Researcher: The binder covers an acidic surface of loops and short helical stretches on a carrier domain-containing protein from Actinomycetes. It is a nanobody, numbered sequentially rather than by an antibody scheme.

The target is: MTSSTRQSAEELLDLLTTEFGATEGSTAETPFDMMEFDSLVLVEVAVELSRRFGTEVPHEEVQEAGNVTGTVELLKSKGVAV

The starting binder is: QVQLQESGGGLVQAGGSLRLSCAASEHSSDIKVAGWFRQAPGKEREFVAAIRWDIGRTYYADSVKGRFTISRDNAKRTQYLQMSSLKPEDTAVYYCAARVRYYRIARAGDELYWGQGTQVTVSS

This is the structural model for those sequences.
Amino acid sequence: MTSSTRQSAEELLDLLTTEFGATEGSTAETPFDMMEFDSLVLVEVAVELSRRFGTEVPHEEVQEAGNVTGTVELLKSKGVAV
Amino acid sequence: QVQLQESGGGLVQAGGSLRLSCAASEHSSDIKVAGWFRQAPGKEREFVAAIRWDIGRTYYADSVKGRFTISRDNAKRTQYLQMSSLKPEDTAVYYCAARVRYYRIARAGDELYWGQGTQVTVSS
């Protein structure tokens, strides 16, 4: 993970912790299912990511990405400068 | 309601190994993901490792990659954490966790459950 990628992952993790209630002790590697996110929370997360980064991020793709690190890679694949 | 029971903790010298186990009760639920967090005295709880039950995909905190291996035995509904090359910094209470889905017409009961914790102490 590059320095820029690590910083982006930390920023997304902070968002999930502060705005979405991720489990205390979660890291960028923690699977979303271990963050106490149900399917409704992941839909809201996907909406916020789409808004914040200006690209469509379907919640199914966030689910498949699996964690914050995977989500940063997903955003990169959509051309987002993360 | 599912209950998680940890075992395998103890005192070990640096460089040593331990294997933690965590068994999930009740067979009326599907385990979706299982894993471990740990908490050292005076520190915040931190993620250690997890495994997706159906496909076996594993996740590790950077601090344990290459030293810890998580696995599961579906028939026993048990996850294992093999810890090797242990360091004093690994000293903590280790908590197993699992997210399960109950067999119900409505999809209620998809929740994260926690064990009571098992102490791992690594002496130098």

Modeller: All structures and effects on binding here are model predictions, with no assay behind them. The binder's framework lies along target Thr23 to Pro31, while its CDR loops gather around target Pro31, Asp33, Met34 and Glu36. Each mutant is compared with the template, the best design so far.

Researcher: Binder Gly35 in CDR1 grazes target Met34, and Ala50 in CDR2 rests on target Pro31. Does G35D with A50N leave affinity intact?

Modeller: No, predicted affinity drops sharply, and no reliable pose emerges. Both mutations put larger, polar groups beside nonpolar target residues, so either could be responsible.

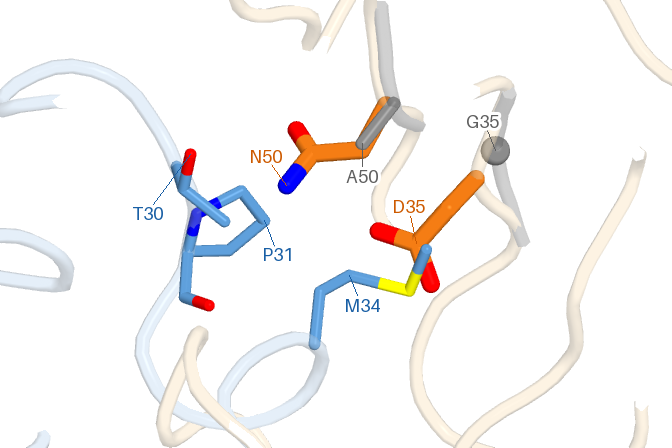
G35D and A50N overlaid on the template's pose near target Pro31 and Met34, with old side chains gray, new ones orange and target residues blue. The close-ups each come from a single predicted structure, whose polar contacts are dashed; the discussion ignores those that don't recur across predictions.

Researcher: Binder Arg99 in CDR3 hydrogen-bonds to the backbone of target Asp33 and lies against Asp33 and Glu36. Does the R99Y mutant bind less well than the template?

Modeller: No, it is predicted to bind better, and becomes the template. Tyr99 keeps only the packing on Asp33, so the contacts don't explain the gain. Perhaps a rigid ring costs less to fix in place than a flexible arginine.

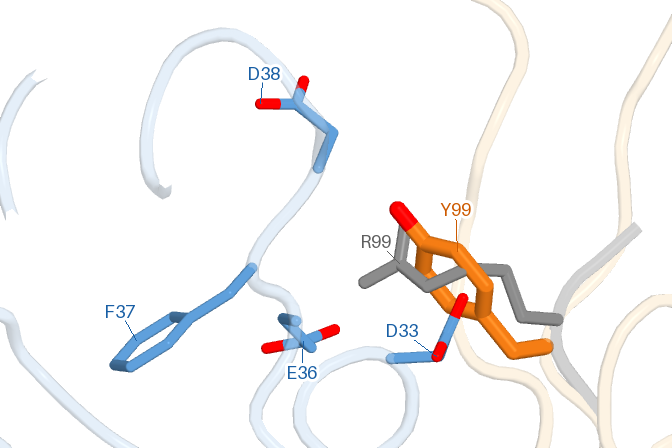
R99Y beside target Asp33, Glu36 and Asp38.

Researcher: Binder Val33 in CDR1 touches target Asp33 and Met34, and Tyr99 touches that same aspartate. How does V33D with Y99F fare?

Modeller: Far worse, the model says. Both new residues contact target Asp33, but two carboxylates now sit close together, and binder Lys65 loses a salt bridge to target Glu29. Repulsion is the likely cause, though neither mutation is isolated.

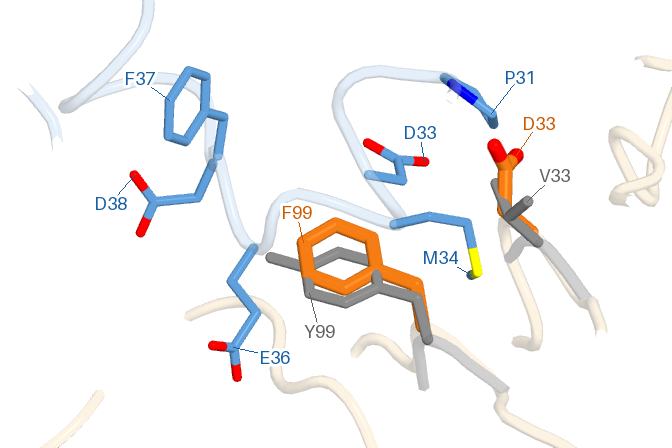
V33D and Y99F near target Asp33, Met34 and Glu36.

Researcher: How would V33T with G35D change the interaction, given that binder Val33 and Gly35 both border target Met34?

Modeller: It is expected to weaken it greatly, leaving no dependable pose. Both mutants carrying G35D lose their pose, which casts suspicion on it without clearing V33T.

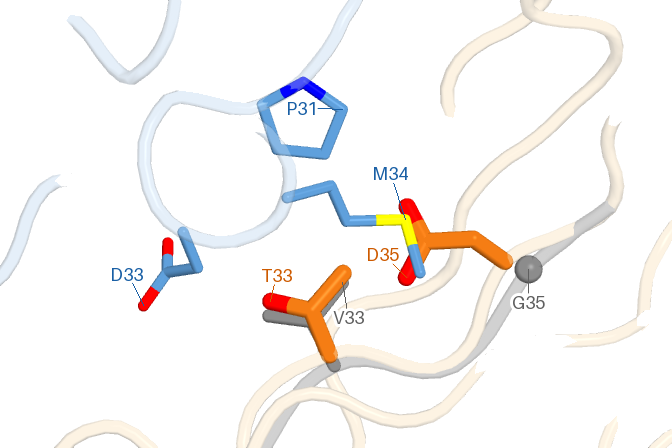
V33T and G35D overlaid on the template's pose near target Asp33 and Met34.

Researcher: Binder Arg52 in CDR2 forms a salt bridge with target Asp33, which Val33 also touches. Does affinity survive V33K with R52K?

Modeller: No, computed affinity falls steeply, and the binder cannot be placed with confidence. Lysine complements aspartate in charge, but it may be too long to replace valine or too short to replace arginine.

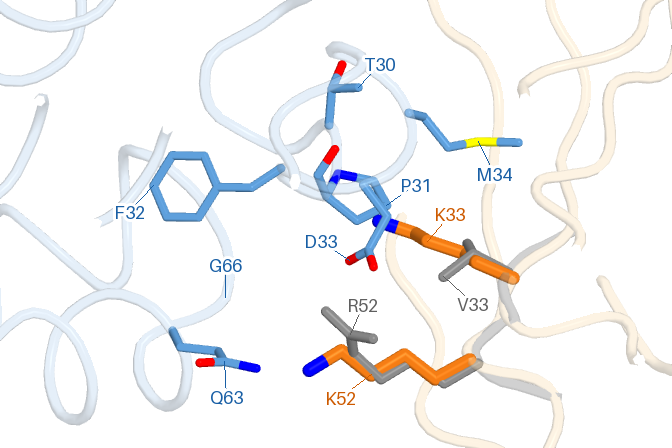
V33K and R52K overlaid on the template's pose around target Pro31, Asp33 and Met34.

Researcher: Take G35R alone, where the binder's glycine just reaches target Met34. Does this mutant bind less well?

Modeller: Yes, much less well in the prediction, with no settled pose. This single mutation suffices. Since mutants with either charge here lose their pose, lack of room seems the likeliest reason.

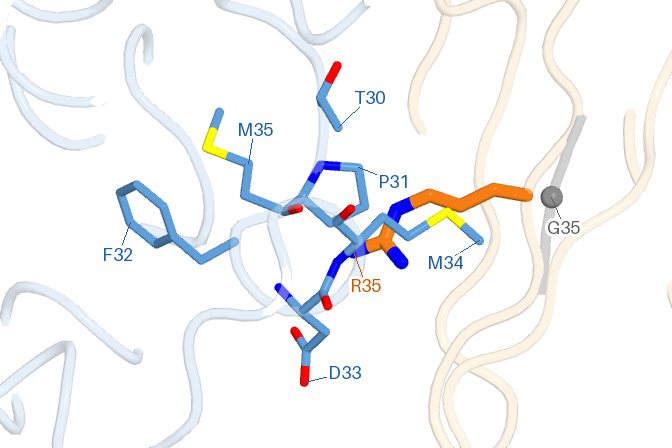
G35R overlaid on the template's pose near target Pro31, Asp33 and Met34.

Researcher: Binder Ile105 and Ala106 in CDR3 make no lasting contact with the target. How does I105D with A106G compare?

Modeller: It is predicted to fare better, and both mutations enter the template. Neither new residue holds a contact, so the interface offers no explanation. A more polar, flexible loop might help indirectly.

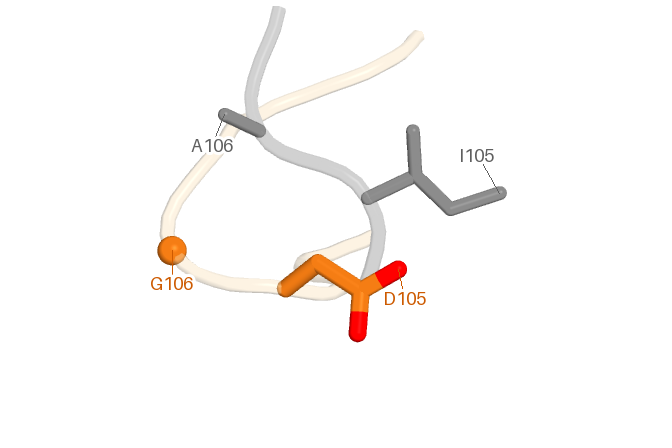
I105D and A106G, with the old binder overlaid on the new pose and no target residue near enough to draw.

Researcher: Binder Val33 and Tyr99 both still lean on target Asp33. What would V33T with Y99K do to the interaction?

Modeller: It would weaken it, by the model's estimate. Thr33 keeps valine's packing and hydrogen-bonds to target Asp33, Lys99 bonds to the backbone of target Asp33 and Phe37, and binder Trp114 bonds to target Glu36. However, binder Arg52 loses its salt bridge, and Arg45 and Arg57 lose backbone bonds to target Glu24 and Ala65. The new bonds apparently don't repay the losses.

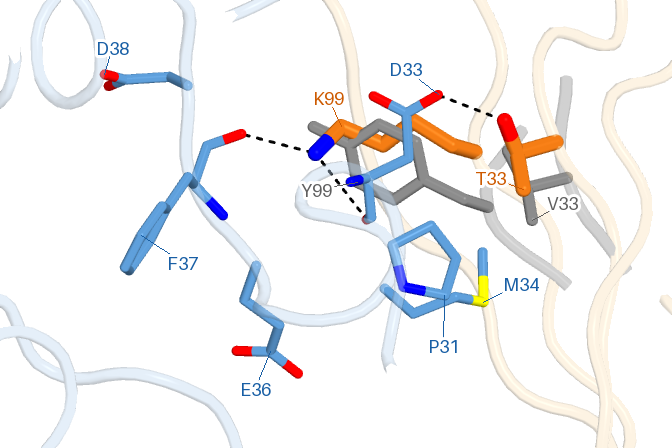
V33T and Y99K near target Asp33, Met34 and Phe37.

Researcher: Binder Ala50 sits on target Pro31, and Leu112 in CDR3 against target Glu36. Is affinity intact after A50P with L112H?

Modeller: No, the predicted loss is large, and the pose becomes uncertain. Proline may distort the strand leading into CDR2, or histidine may fit poorly where leucine lies.

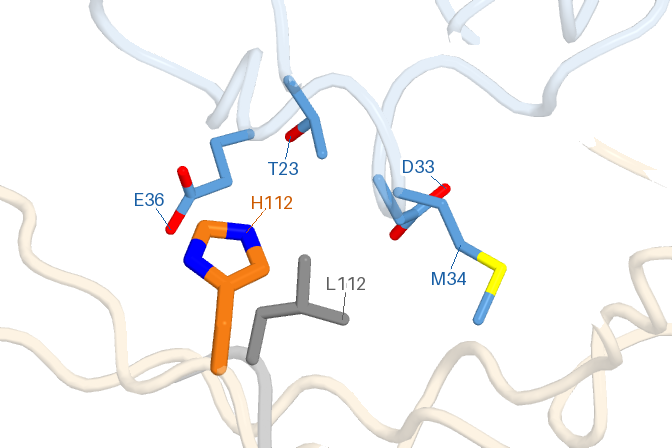
L112H overlaid on the template's pose near target Met34 and Glu36.

Researcher: Binder Arg52 pairs with target Asp33, while Leu112 adjoins target Glu36. Does R52Y with L112K bind less well than the template?

Modeller: Yes, modelled binding is far weaker. Tyr52 packs against target Pro31 and Asp33 and hydrogen-bonds to the latter, while Lys112 forms a salt bridge with Glu36. Yet binder Arg45 and Arg57 again lose their backbone bonds, and Asp62 loses a salt bridge to target Arg6. The local gains may come at the cost of shifting the binder.

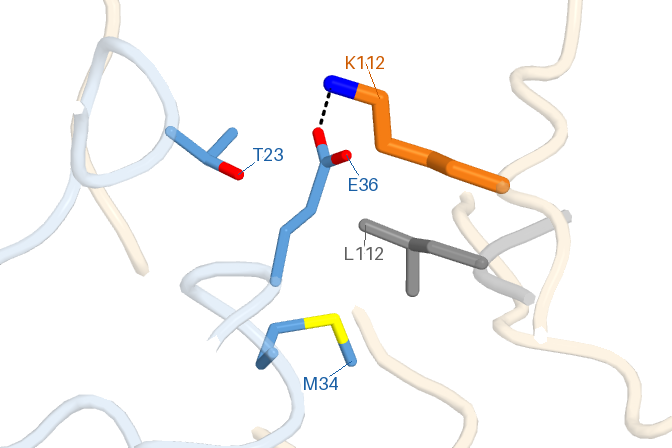
L112K beside target Thr23, Met34 and Glu36.

Researcher: Binder Gly35 skims target Met34, and Tyr99 covers target Asp33. How does G35Q with Y99H fare?

Modeller: Much worse in the prediction, with no trustworthy pose. That fits crowding at position 35, though histidine's share is unknown.

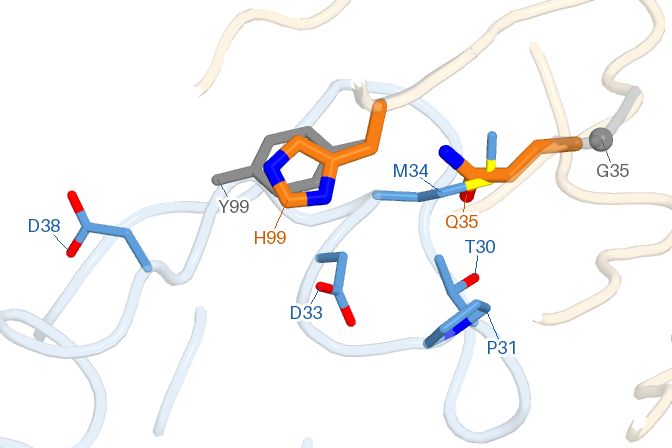
G35Q and Y99H overlaid on the template's pose near target Asp33, Met34 and Asp38.

Researcher: Binder Arg57 in CDR2 hydrogen-bonds to the backbone of target Ala65, and Tyr99 rests on target Asp33. How would R57H with Y99G affect the interaction?

Modeller: It is predicted to weaken it greatly. Neither replacement stays in contact with the target. Histidine probably lacks arginine's reach, and glycine has no side chain to pack, so two points of support go together.

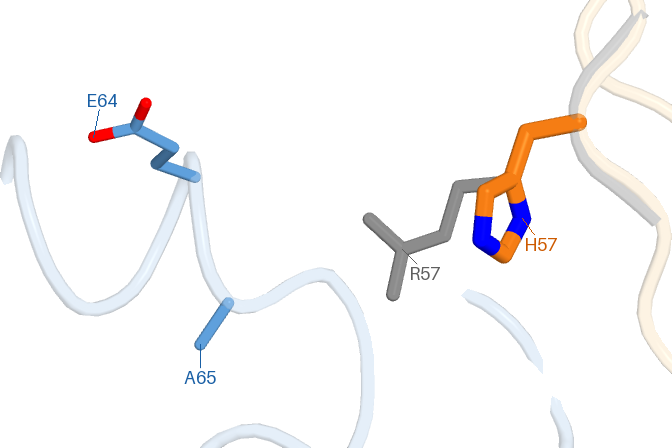
R57H near target Glu64 and Ala65.

Researcher: Binder Gly35 lies at the edge of target Met34, and Leu112 meets target Glu36. Does G35V with L112R preserve affinity?

Modeller: No, expected affinity falls a long way, and no convincing pose remains. Even valine may be too large at position 35, although arginine at 112 could contribute.

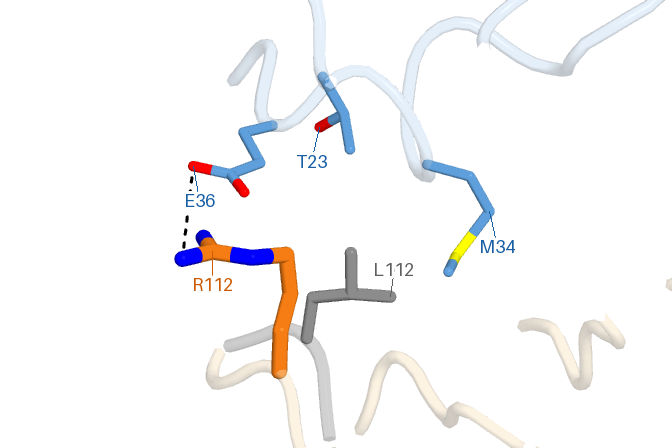
L112R beside target Thr23, Met34 and Glu36.

Researcher: Binder Ala34 in CDR1 only brushes target Met34, while Leu112 contacts target Glu36. Does A34P with L112Y bind less well?

Modeller: Yes, far less well by prediction, and without a reliable pose. Proline removes a backbone hydrogen-bond donor and tyrosine adds bulk, either of which might disturb the fit.

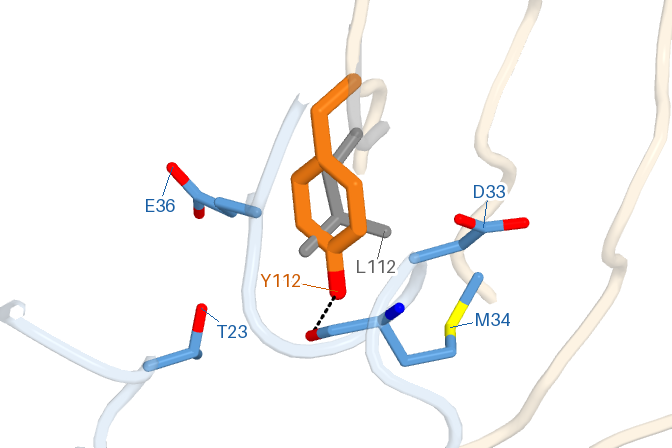
L112Y beside target Asp33, Met34 and Glu36.

Researcher: Binder Val33 packs against target Asp33 and Met34, and Tyr99 against Asp33. How does V33T with Y99F compare?

Modeller: It is predicted to fare better, and becomes the template. Thr33, shaped much like valine, keeps the packing and adds a hydrogen bond to target Asp33. Phe99 spreads across target Asp33, Glu36 and Asp38, and binder Phe37 picks up target Met34, although Arg52 loses its salt bridge. The earlier V33T with Y99K differs only at 99, so phenylalanine suits this setting better than lysine, perhaps through broader packing. The gain over the previous template belongs to the pair.

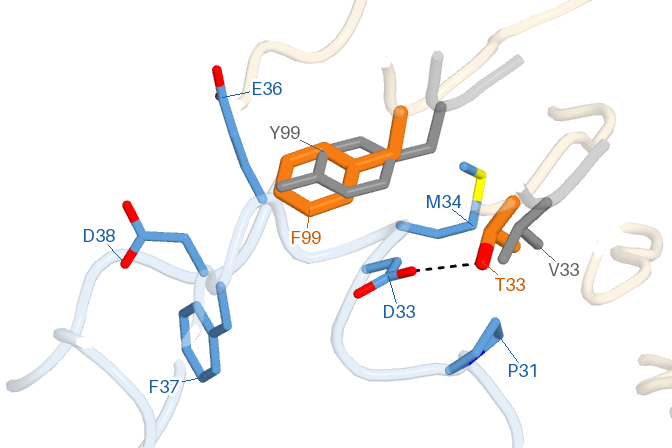
V33T and Y99F near target Asp33, Met34, Glu36 and Asp38.

Researcher: Binder Tyr59 in CDR2 lies against target Pro31 and Asn67. How would Y59V change the interaction?

Modeller: It would weaken it substantially, the model predicts. Val59 keeps Pro31 but no longer reaches Asn67. Binder Thr33 gains contact with Pro31, but Arg57 loses its backbone bonds to target Glu64 and Ala65, and Lys65 its salt bridge to target Glu29. The ring probably spans the two target loops and steadies those neighbouring contacts.

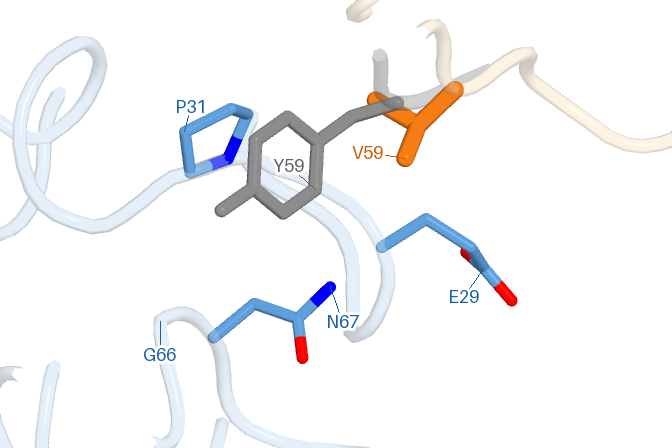
Y59V near target Glu29, Pro31 and Asn67.

Researcher: Which design comes out best overall?

Modeller: The one carrying V33T, R99F, I105D and A106G. It is predicted to bind far better than the start, with a confidently modelled interface.

Its sequence is: QVQLQESGGGLVQAGGSLRLSCAASEHSSDIKTAGWFRQAPGKEREFVAAIRWDIGRTYYADSVKGRFTISRDNAKRTQYLQMSSLKPEDTAVYYCAAFVRYYRDGRAGDELYWGQGTQVTVSS

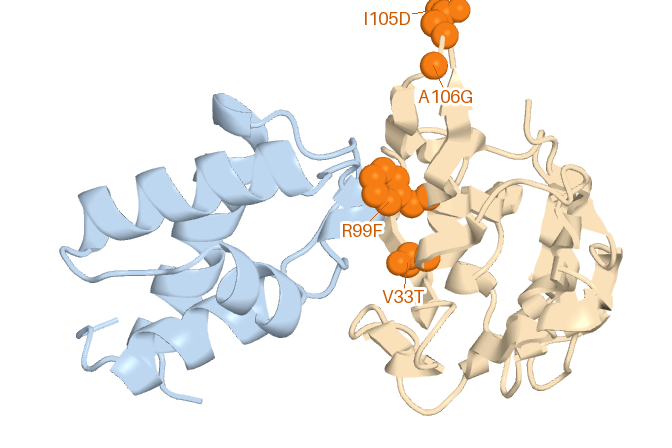
The final complex, with the target pale blue, the binder pale orange and side chains that differ from the start as orange spheres.

Researcher: What does this target want from a binder?

Modeller: The predictions favor close packing and well-placed hydrogen bonds over simply adding positive charge. Around target Asp33 and Met34, they favor threonine at binder position 33 together with phenylalanine at 99. Target Pro31 is covered by binder Phe47, Ala50 and Tyr59, whose ring should stay. Binder Arg45, Phe47 and Arg57 bond to the target's backbone, Lys65 pairs with target Glu29, and Phe37 and Trp114 pack on target Thr23. Away from the interface, the Asp105 and Gly106 pair is favored for unclear reasons.

The predictions also favor keeping binder Gly35 and, more tentatively, Ala50 and Leu112, which change only alongside other mutations. They argue against bulk at 35 and, less firmly, against a charge at 33, lysine or glycine at 99, and proline at 34 or 50.